Target, the plasmid stabilization system protein ParE from Alphaproteobacteria: MLPVRLSPRTLADRDRLFAFLVEMSPQVADRAMAVLQDALGDIGKFPRLGRPGPPGYRRLVVRFGQGGYEVRYRIVPDAVLVTRIFHTREDR

Starting binder, a nanobody (VHH) of 119 residues: QVQLVESGGGLVQPGGSLRLSCAASGSISSFLAIGWYRQAPGEQRESVASMIRRYEDNYADSVKGRFTISRDNAKNTVALQMNSLKPEDTAVYYCHAAATVGGRPVEYWGQGTQVTVSS

In silico complex, binder last:
């Protein structure tokens, strides 16, 4: 089990996703943040849960509603470093 | 303690098919993840395919379109259908499960089943 650390860009990603959702529905925004929190906990418990993506990185796609969120991260000796969070529609 | 038992390995010619099965002693619906890893001689064990609760299923890029993971909750088994097999698929295949027990992460491994793809 490794501590999970969020990069500055990931914090900005999370804030942006929250701000978008809360304008539509505070309840949906809260659920999305809870789903993301659970995903961060899961990769701390199981760092290899996500599949390899770009060299040195892993990605885990969390289902949410009709779409989802991609959590991109790296495993280092002492931590899981989360580098980005994307909504799956952003990949269009 | 959960036990995982693989079956279905063997020798097959290139282009052939095999179906691996993994029987679990505990309910597979209670695991966070269940799936397959493989290890060839001299290589590190790698994930092949996995079903993960709340997340998209994972497949290694090298097996996409050829391998399919599925589960049968009634039989409490997970299967890996392997089509269009190549010599590069030769490895010991392991069933793997990930669960949380009392808040702690736990991983279970099967004994492995040999798959050999050779003419």
């Amino acid at each position: 089990m490794l501590p999970v650390r969020l990069s500055p860009r990931t914090l900005a990603d999370r804030d942006r996703l929250f701000a978008f959702l809360v304008e539509m529905s505070p309840q949906v925004a809260d659920r999305a943040m809870a789903v993301l929190q659970d995903a961060l906990g899961d990769i701390g418990k199981f760092p290899r849960l996500g599949r390899p993506g770009p060299p040195g990185y892993r990605r885990l796609v969390v289902r949410f509603g009709q779409g989802g969120y991609e959590v991109r991260y790296r495993i280092v000796p002492d931590a899981v470093l989360v580098t980005r969070i994307f909504h799956t529609r952003e990949d269009r | 303690q959960v036990q995982l038992v693989e079956s279905g390995g063997g020798l097959v010619q290139p282009g052939g098919s095999l179906r691996l099965s993994c029987a679990a002693s505990g309910s597979i619906s209670s695991f966070l993840a269940i799936g397959w890893y493989r290890q060839a001689p001299g290589e590190q064990r790698e994930s092949v395919a996995s079903m993960i609760r709340r997340y998209e299923d994972n497949y290694a890029d090298s097996v996409k379109g050829r391998f399919t993971i599925s589960r049968d909750n009634a039989k409490n088994t997970v299967a890996l259908q392997m089509n269009s097999l190549k010599p590069e698929d030769t490895a010991v295949y392991y069933c793997h499960a990930a669960a949380t027990v009392g808040g702690r992460p736990v991983e279970y491994w099967g004994q492995g089943t040999q798959v050999t793809v050779s003419s």

Numbering is sequential along each chain and follows no antibody scheme. The site on the target spans helix residues D38, A39, D42 and K45, strand residues R51 and L60 to R63, and loop residues M1, F46, R48, L49, G50 and T88. The binder's CDR2 lies along the target's V61 to R63, while CDR1 and CDR3 meet around the target's F46.

All structures and binding effects here are predicted by computation, and none is measured. Each variant is built on the best design so far, the incumbent, and compared with it.

## Variant 1: L32I

The predicted affinity conferred by L32I trails that of the incumbent, the starting design. In CDR1, leucine packs against the target's D42, F46 and L49, whereas isoleucine keeps only F46. Branching nearer the backbone probably puts its bulk in the wrong place.

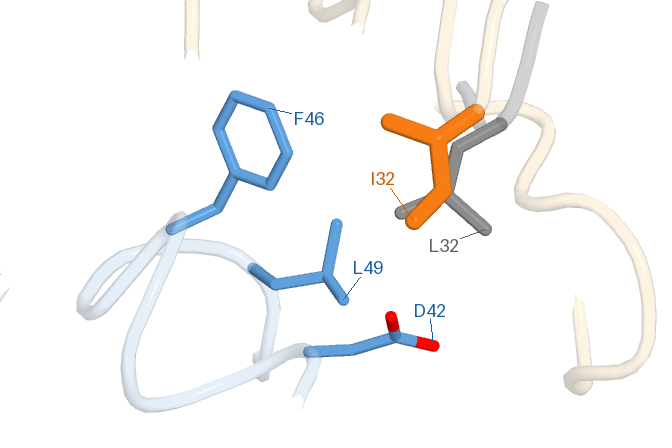
L32I with target D42, F46 and L49, showing the old side chain in gray, the new in orange and the target's residues in blue. Throughout, dashed lines are the polar contacts of just the one model drawn; the discussion ignores those that don't recur across predictions.

## Variant 2: Y55L

As a variant of the incumbent, Y55L is a weaker predicted binder. This CDR2 tyrosine lies against the target's A39, D42, L60, V61 and V62 and hydrogen-bonds to D42. Leucine retains L60, V62 and a backbone hydrogen bond to R63, but lacks the ring and hydroxyl that reach the helix. A new salt bridge from binder R54 to target D38 apparently cannot compensate.

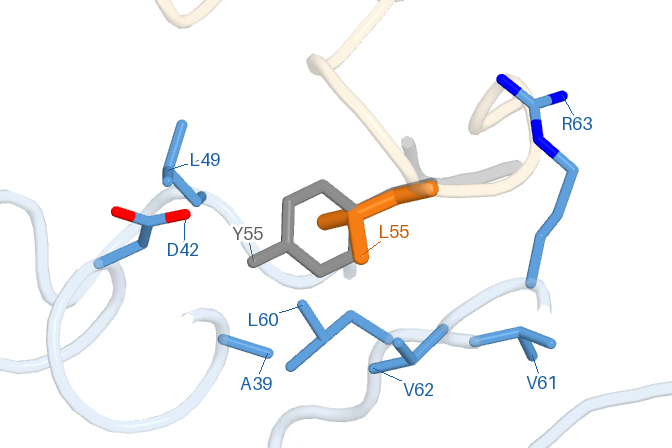
Y55L with target A39, D42 and L60 to R63.

## Variant 3: V106P

Carrying V106P, the binder is predicted to bind far worse than the incumbent. The CDR3 valine only grazes the target's F46, yet the variant cannot be placed reliably. Proline restricts the backbone and removes its amide hydrogen, which may distort the loop.

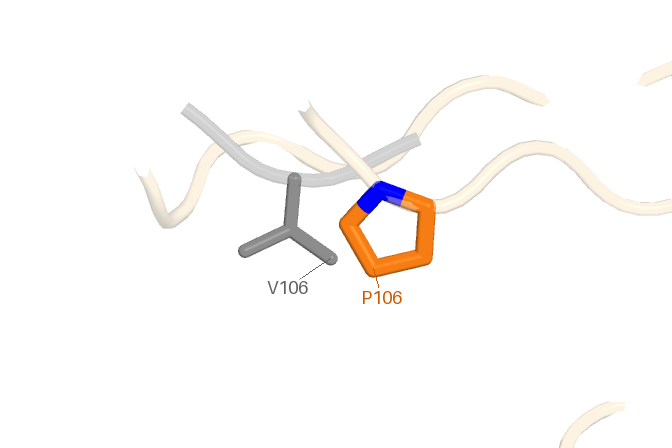
V106P, with no target residue close enough to draw.

## Variant 4: L32F

L32F on the binder: predicted binding is down against the incumbent. Phenylalanine meets target D42, F46 and L49 just as leucine does, but binder Y55 loses its packing against target V61, and binder E56 its backbone hydrogen bond to that residue. The larger ring may nudge CDR2 off the strand.

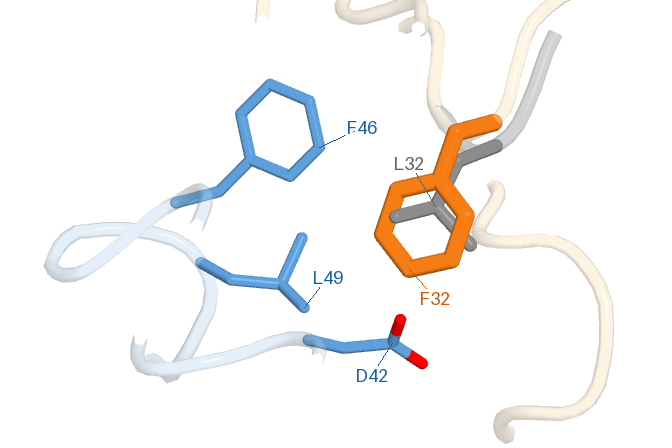
L32F with target D42, F46 and L49.

## Variant 5: N58I

Following N58I, the binder is predicted to bind the target more strongly. In CDR2, asparagine hydrogen-bonds to the backbone of target L49 and rests on R51. Isoleucine gives up the bond and covers both G50 and R51. A close nonpolar fit seems worth more here than the polar contact. This variant becomes the incumbent.

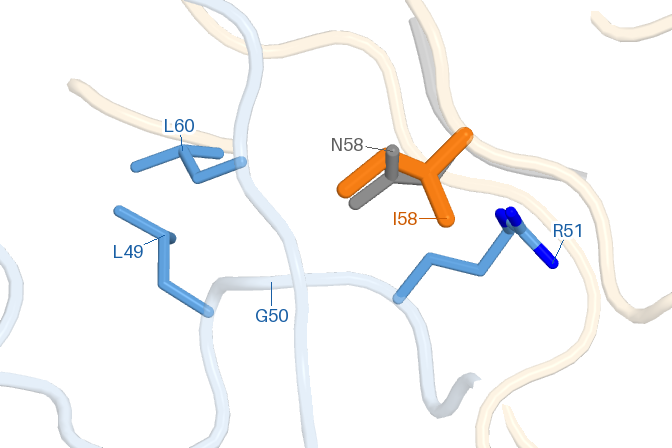
N58I with target L49, G50, R51 and L60.

## Variant 6: Y55L and T100G

Once Y55L and T100G are made, the binder is expected to grip far more loosely than the incumbent, and no dependable pose emerges. The tyrosine that spans the target's helix and strand is gone, as is a CDR3 threonine that brushes target K45 and F46. Y55L is already unfavorable in variant 2, but T100G is not tested alone, so its share is unknown.

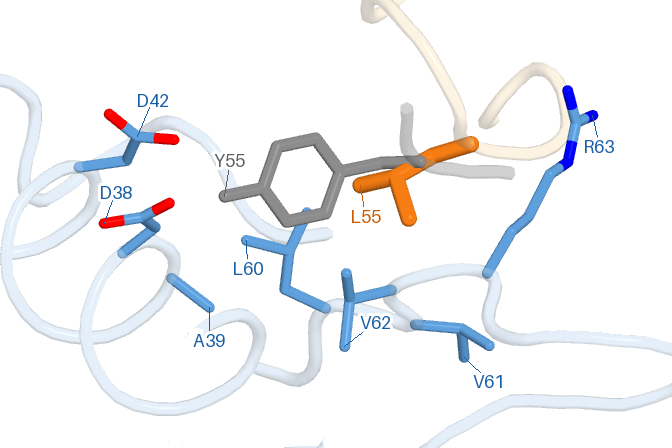
Y55L, laid onto the earlier design's pose, with target D38, A39, D42 and L60 to R63.

## Variant 7: E56L

The modelled affinity conferred by E56L falls below the incumbent's. Leucine preserves this CDR2 position's backbone hydrogen bond and packing with target V61, and adds contact with R63. Elsewhere, binder I58 leaves target G50, and binder D61 loses its salt bridge to target R51, which bonds to binder S47 instead. Binder K64 also nears the like-charged target R59. These shifts probably outweigh the local gain.

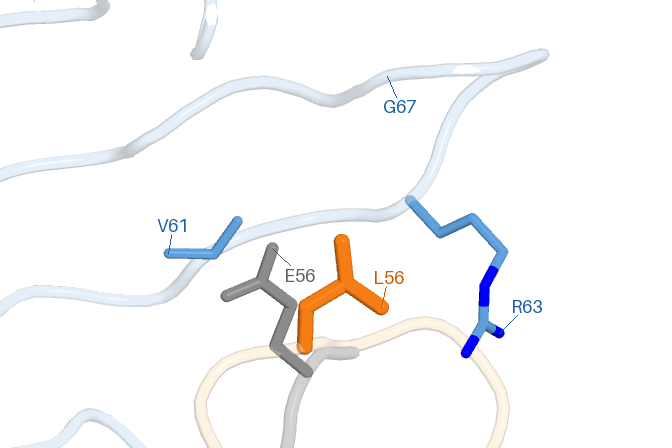
E56L with target V61, R63 and G67.

## Variant 8: A99G

As a variant of the incumbent, A99G is predicted to be about equally effective. Alanine and glycine both make only glancing contact with target F46, so this CDR3 methyl group seems to add little. The incumbent stays.

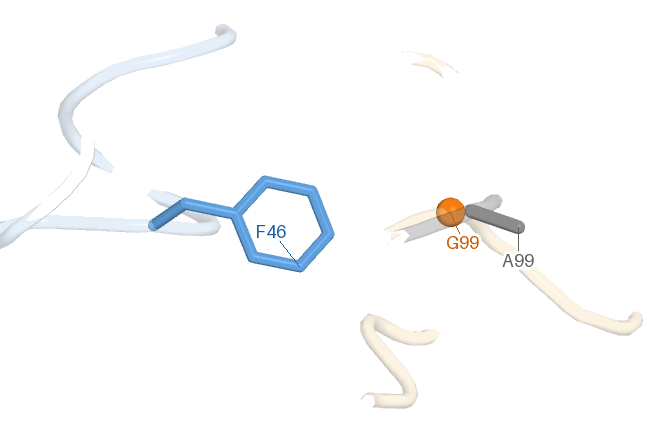
A99G with target F46.

## Variant 9: G103S

Carrying G103S, the binder is computed to bind much like the incumbent. Serine, like glycine, sits in CDR3 at the fringe of target M1 and K45. Binder T100 now settles against target F46, without evident benefit, and the substitution is not kept.

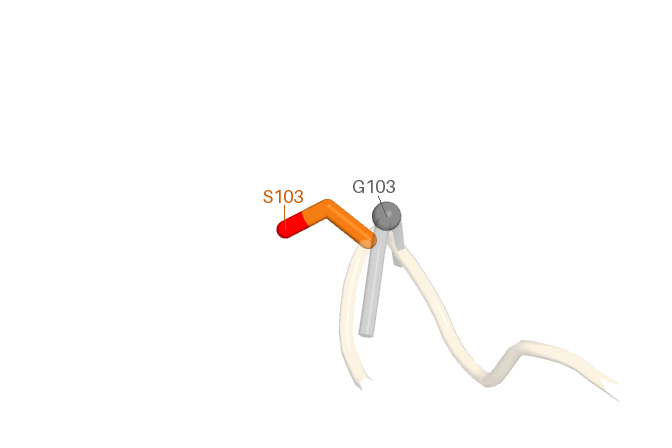
G103S, with no target residue within drawing range.

## Variant 10: F31L and V106Y

F31L and V106Y on the binder: predicted binding is up against the incumbent. Position 31 in CDR1 has no stable target contact before or after, and position 106 in CDR3 still just skims target F46. The contacts do not explain the gain, and neither substitution can be credited alone. Both join N58I in the new incumbent.

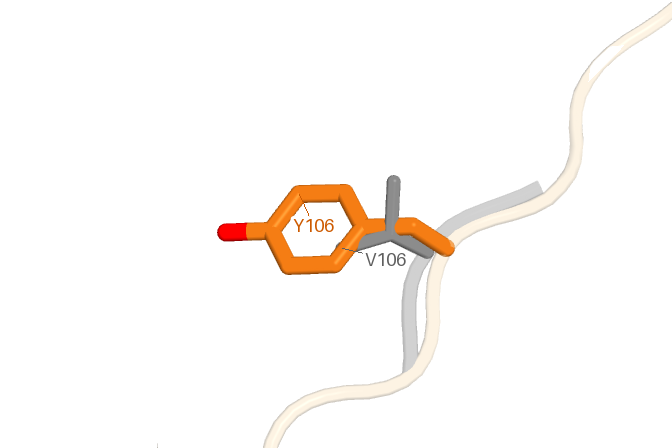
V106Y, with no target residue near enough to show.

## Variant 11: I58A

Following I58A, the binder is expected to bind more weakly. Alanine still meets target R51 but no longer reaches G50, which suggests that isoleucine's extra nonpolar surface is useful.

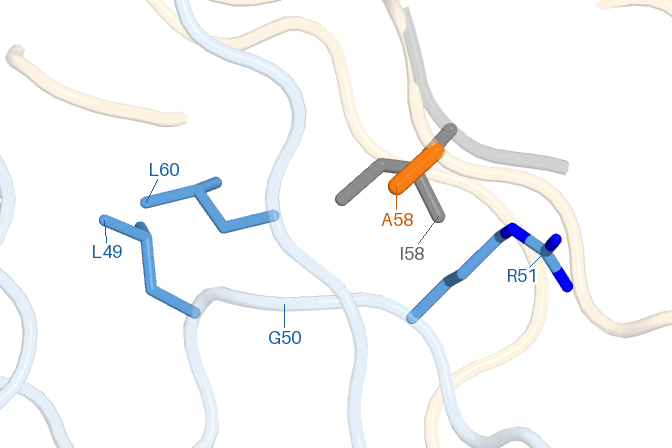
I58A with target L49, G50, R51 and L60.

## Variant 12: A33L

Once A33L is made, the binder is predicted to hold the target far more loosely than the incumbent does. Leucine turns a marginal CDR1 contact with target L49 into real packing, and binder D57 gains a salt bridge to target R63. These gains do not account for the loss. Crowding of the binder's own loops is one possibility.

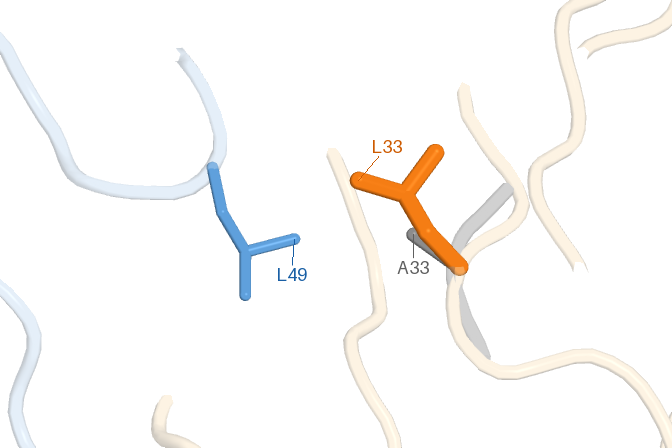
A33L with target L49.

## Variant 13: Y59D

The computed affinity conferred by Y59D roughly equals the incumbent's. The CDR2 tyrosine scarcely meets target R51, while aspartate brings a backbone hydrogen bond to it but no salt bridge. An exposed bond may offer little over bonding to water. The incumbent is unchanged.

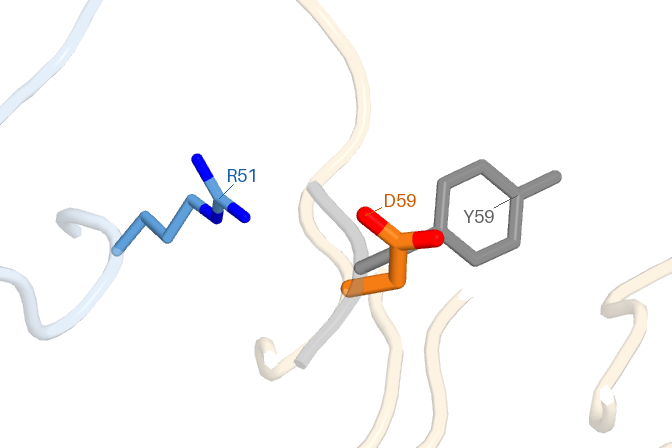
Y59D with target R51.

## Variant 14: I58L

As a variant of the incumbent, I58L is a far weaker predicted binder. Both isomers lie against target G50 and R51, so the contacts leave the drop unexplained. Since leucine fares worse than even alanine, isoleucine's shape probably matters beyond its hydrophobicity, perhaps because branching near the backbone suits this extended segment.

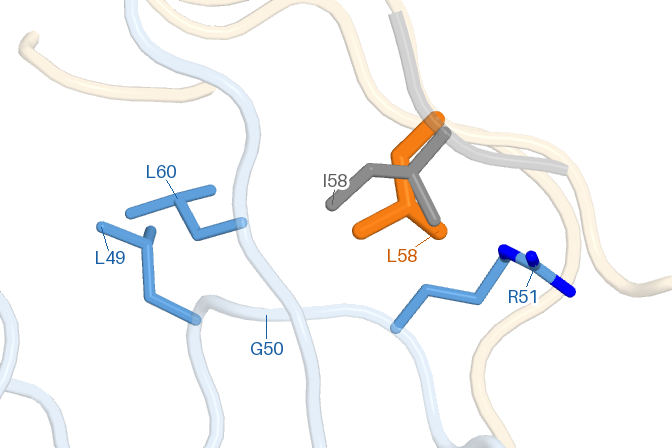
I58L with target L49, G50, R51 and L60.

## Variant 15: Y55E

Carrying Y55E, the binder is modelled to bind far worse than the incumbent, and its position on the target becomes uncertain. Glutamate would put a negative charge beside target D42 and the nonpolar L60 and V62. Like leucine, it lacks the ring and hydroxyl, and repulsion and charge burial probably add to the cost.

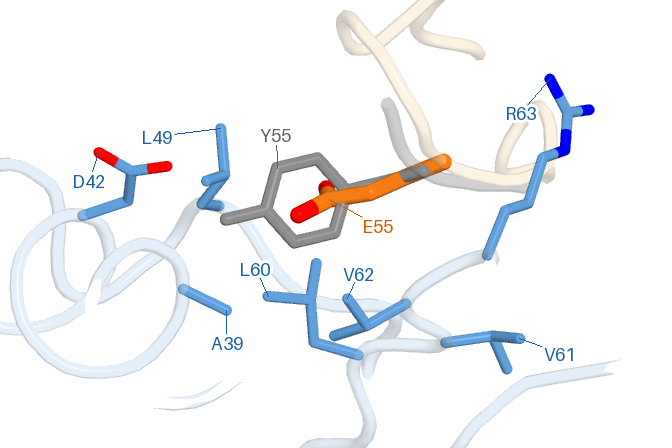
Y55E with target A39, D42, L49 and L60 to R63.

## Variant 16: P105S

P105S on the binder: predicted binding is sharply down against the incumbent. Proline presses on target K45 and F46, and serine keeps only F46. The ring likely supplies both nonpolar surface and stiffness to CDR3.

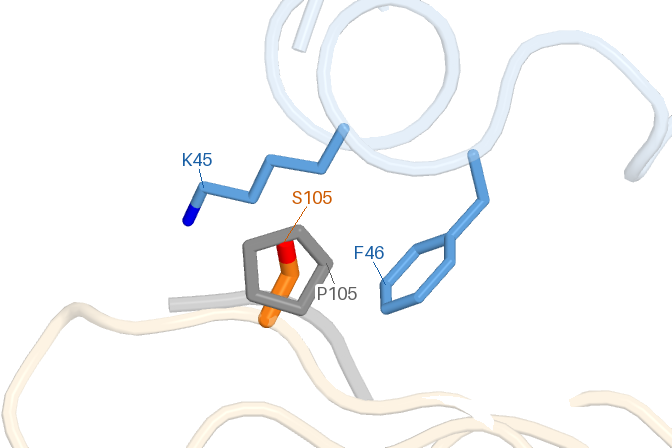
P105S with target K45 and F46.

## Variant 17: G103Q

Following G103Q, the binder is predicted to bind about as strongly as before. Glycine brushes target K45, and glutamine brushes M1 as well. As with serine here, binder T100 gains contact with target F46. This peripheral position appears tolerant, and the incumbent stands.

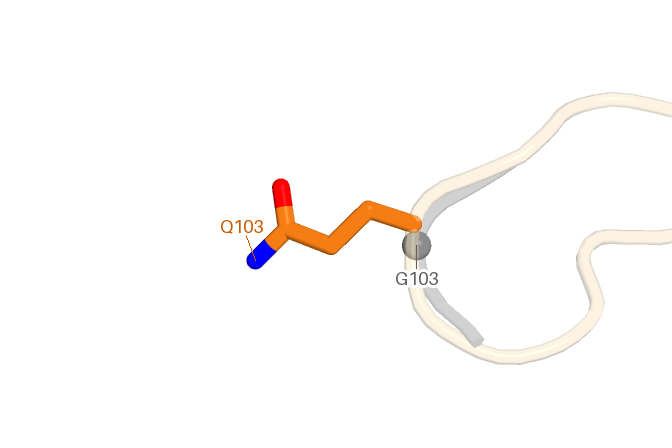
G103Q, with no target residue close enough to appear.

## Variant 18: A98P

Once A98P is made, the binder is expected to grip far more loosely than the incumbent. Both residues sit against target F46, so no lost contact explains it. Proline may disrupt the backbone where the framework strand enters CDR3.

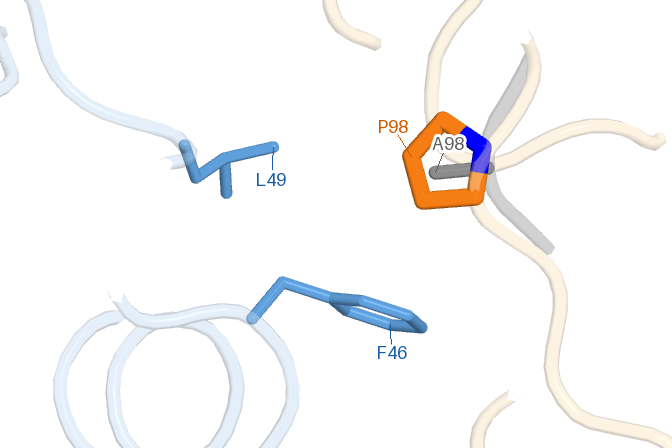
A98P with target F46 and L49.

## Variant 19: R54G

The predicted affinity conferred by R54G exceeds that of the incumbent. Glycine gives up this CDR2 arginine's salt bridge to target D42 but keeps the hydrogen bond between its backbone and that of target R63. Its freedom may ease the turn leading into binder Y55, though the contacts alone do not show why it helps. The substitution is kept.

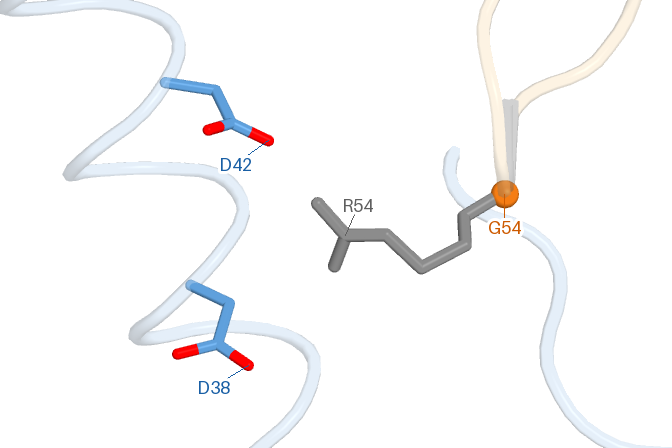
R54G with target D38 and D42.

## The resulting design

The best design overall carries F31L, R54G, N58I and V106Y. It is predicted to bind far better than the start, with a confidently modelled interface.

Final sequence: QVQLVESGGGLVQPGGSLRLSCAASGSISSLLAIGWYRQAPGEQRESVASMIRGYEDIYADSVKGRFTISRDNAKNTVALQMNSLKPEDTAVYYCHAAATVGGRPYEYWGQGTQVTVSS

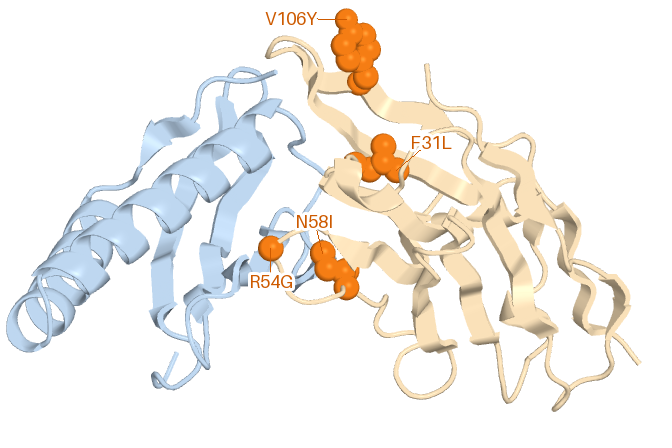
The whole final complex, with the target pale blue, the binder pale orange and side chains that differ from the start as orange spheres.

## What this target wants

The predictions favor a CDR2 whose backbone pairs with the target's strand, binder 54 with R63 and binder 56 with V61. Between them, tyrosine at 55 covers target A39 and L60 to V62 and hydrogen-bonds to D42. Glycine is preferred to arginine at 54, glutamate to leucine at 56, and isoleucine to every alternative tried at 58, over target G50 and R51. Binder D61 pairs with that arginine, and binder I52 covers target L49, though neither is varied.

Around target F46, the predictions favor the binder's existing fit: leucine at 32, alanine at 98 and proline at 105, with the untested E107 alongside. Binder L31 and Y106 help as a pair for unclear reasons, while positions 59, 99 and 103 tolerate the substitutions tried.

The models argue against leucine or glutamate at binder 55, extra bulk at 32 or 33, proline at 98 or 106, and swapping leucine and isoleucine at 32 or 58. Throughout, side-chain shape and backbone fit appear to guide predicted binding better than added contacts or salt bridges do.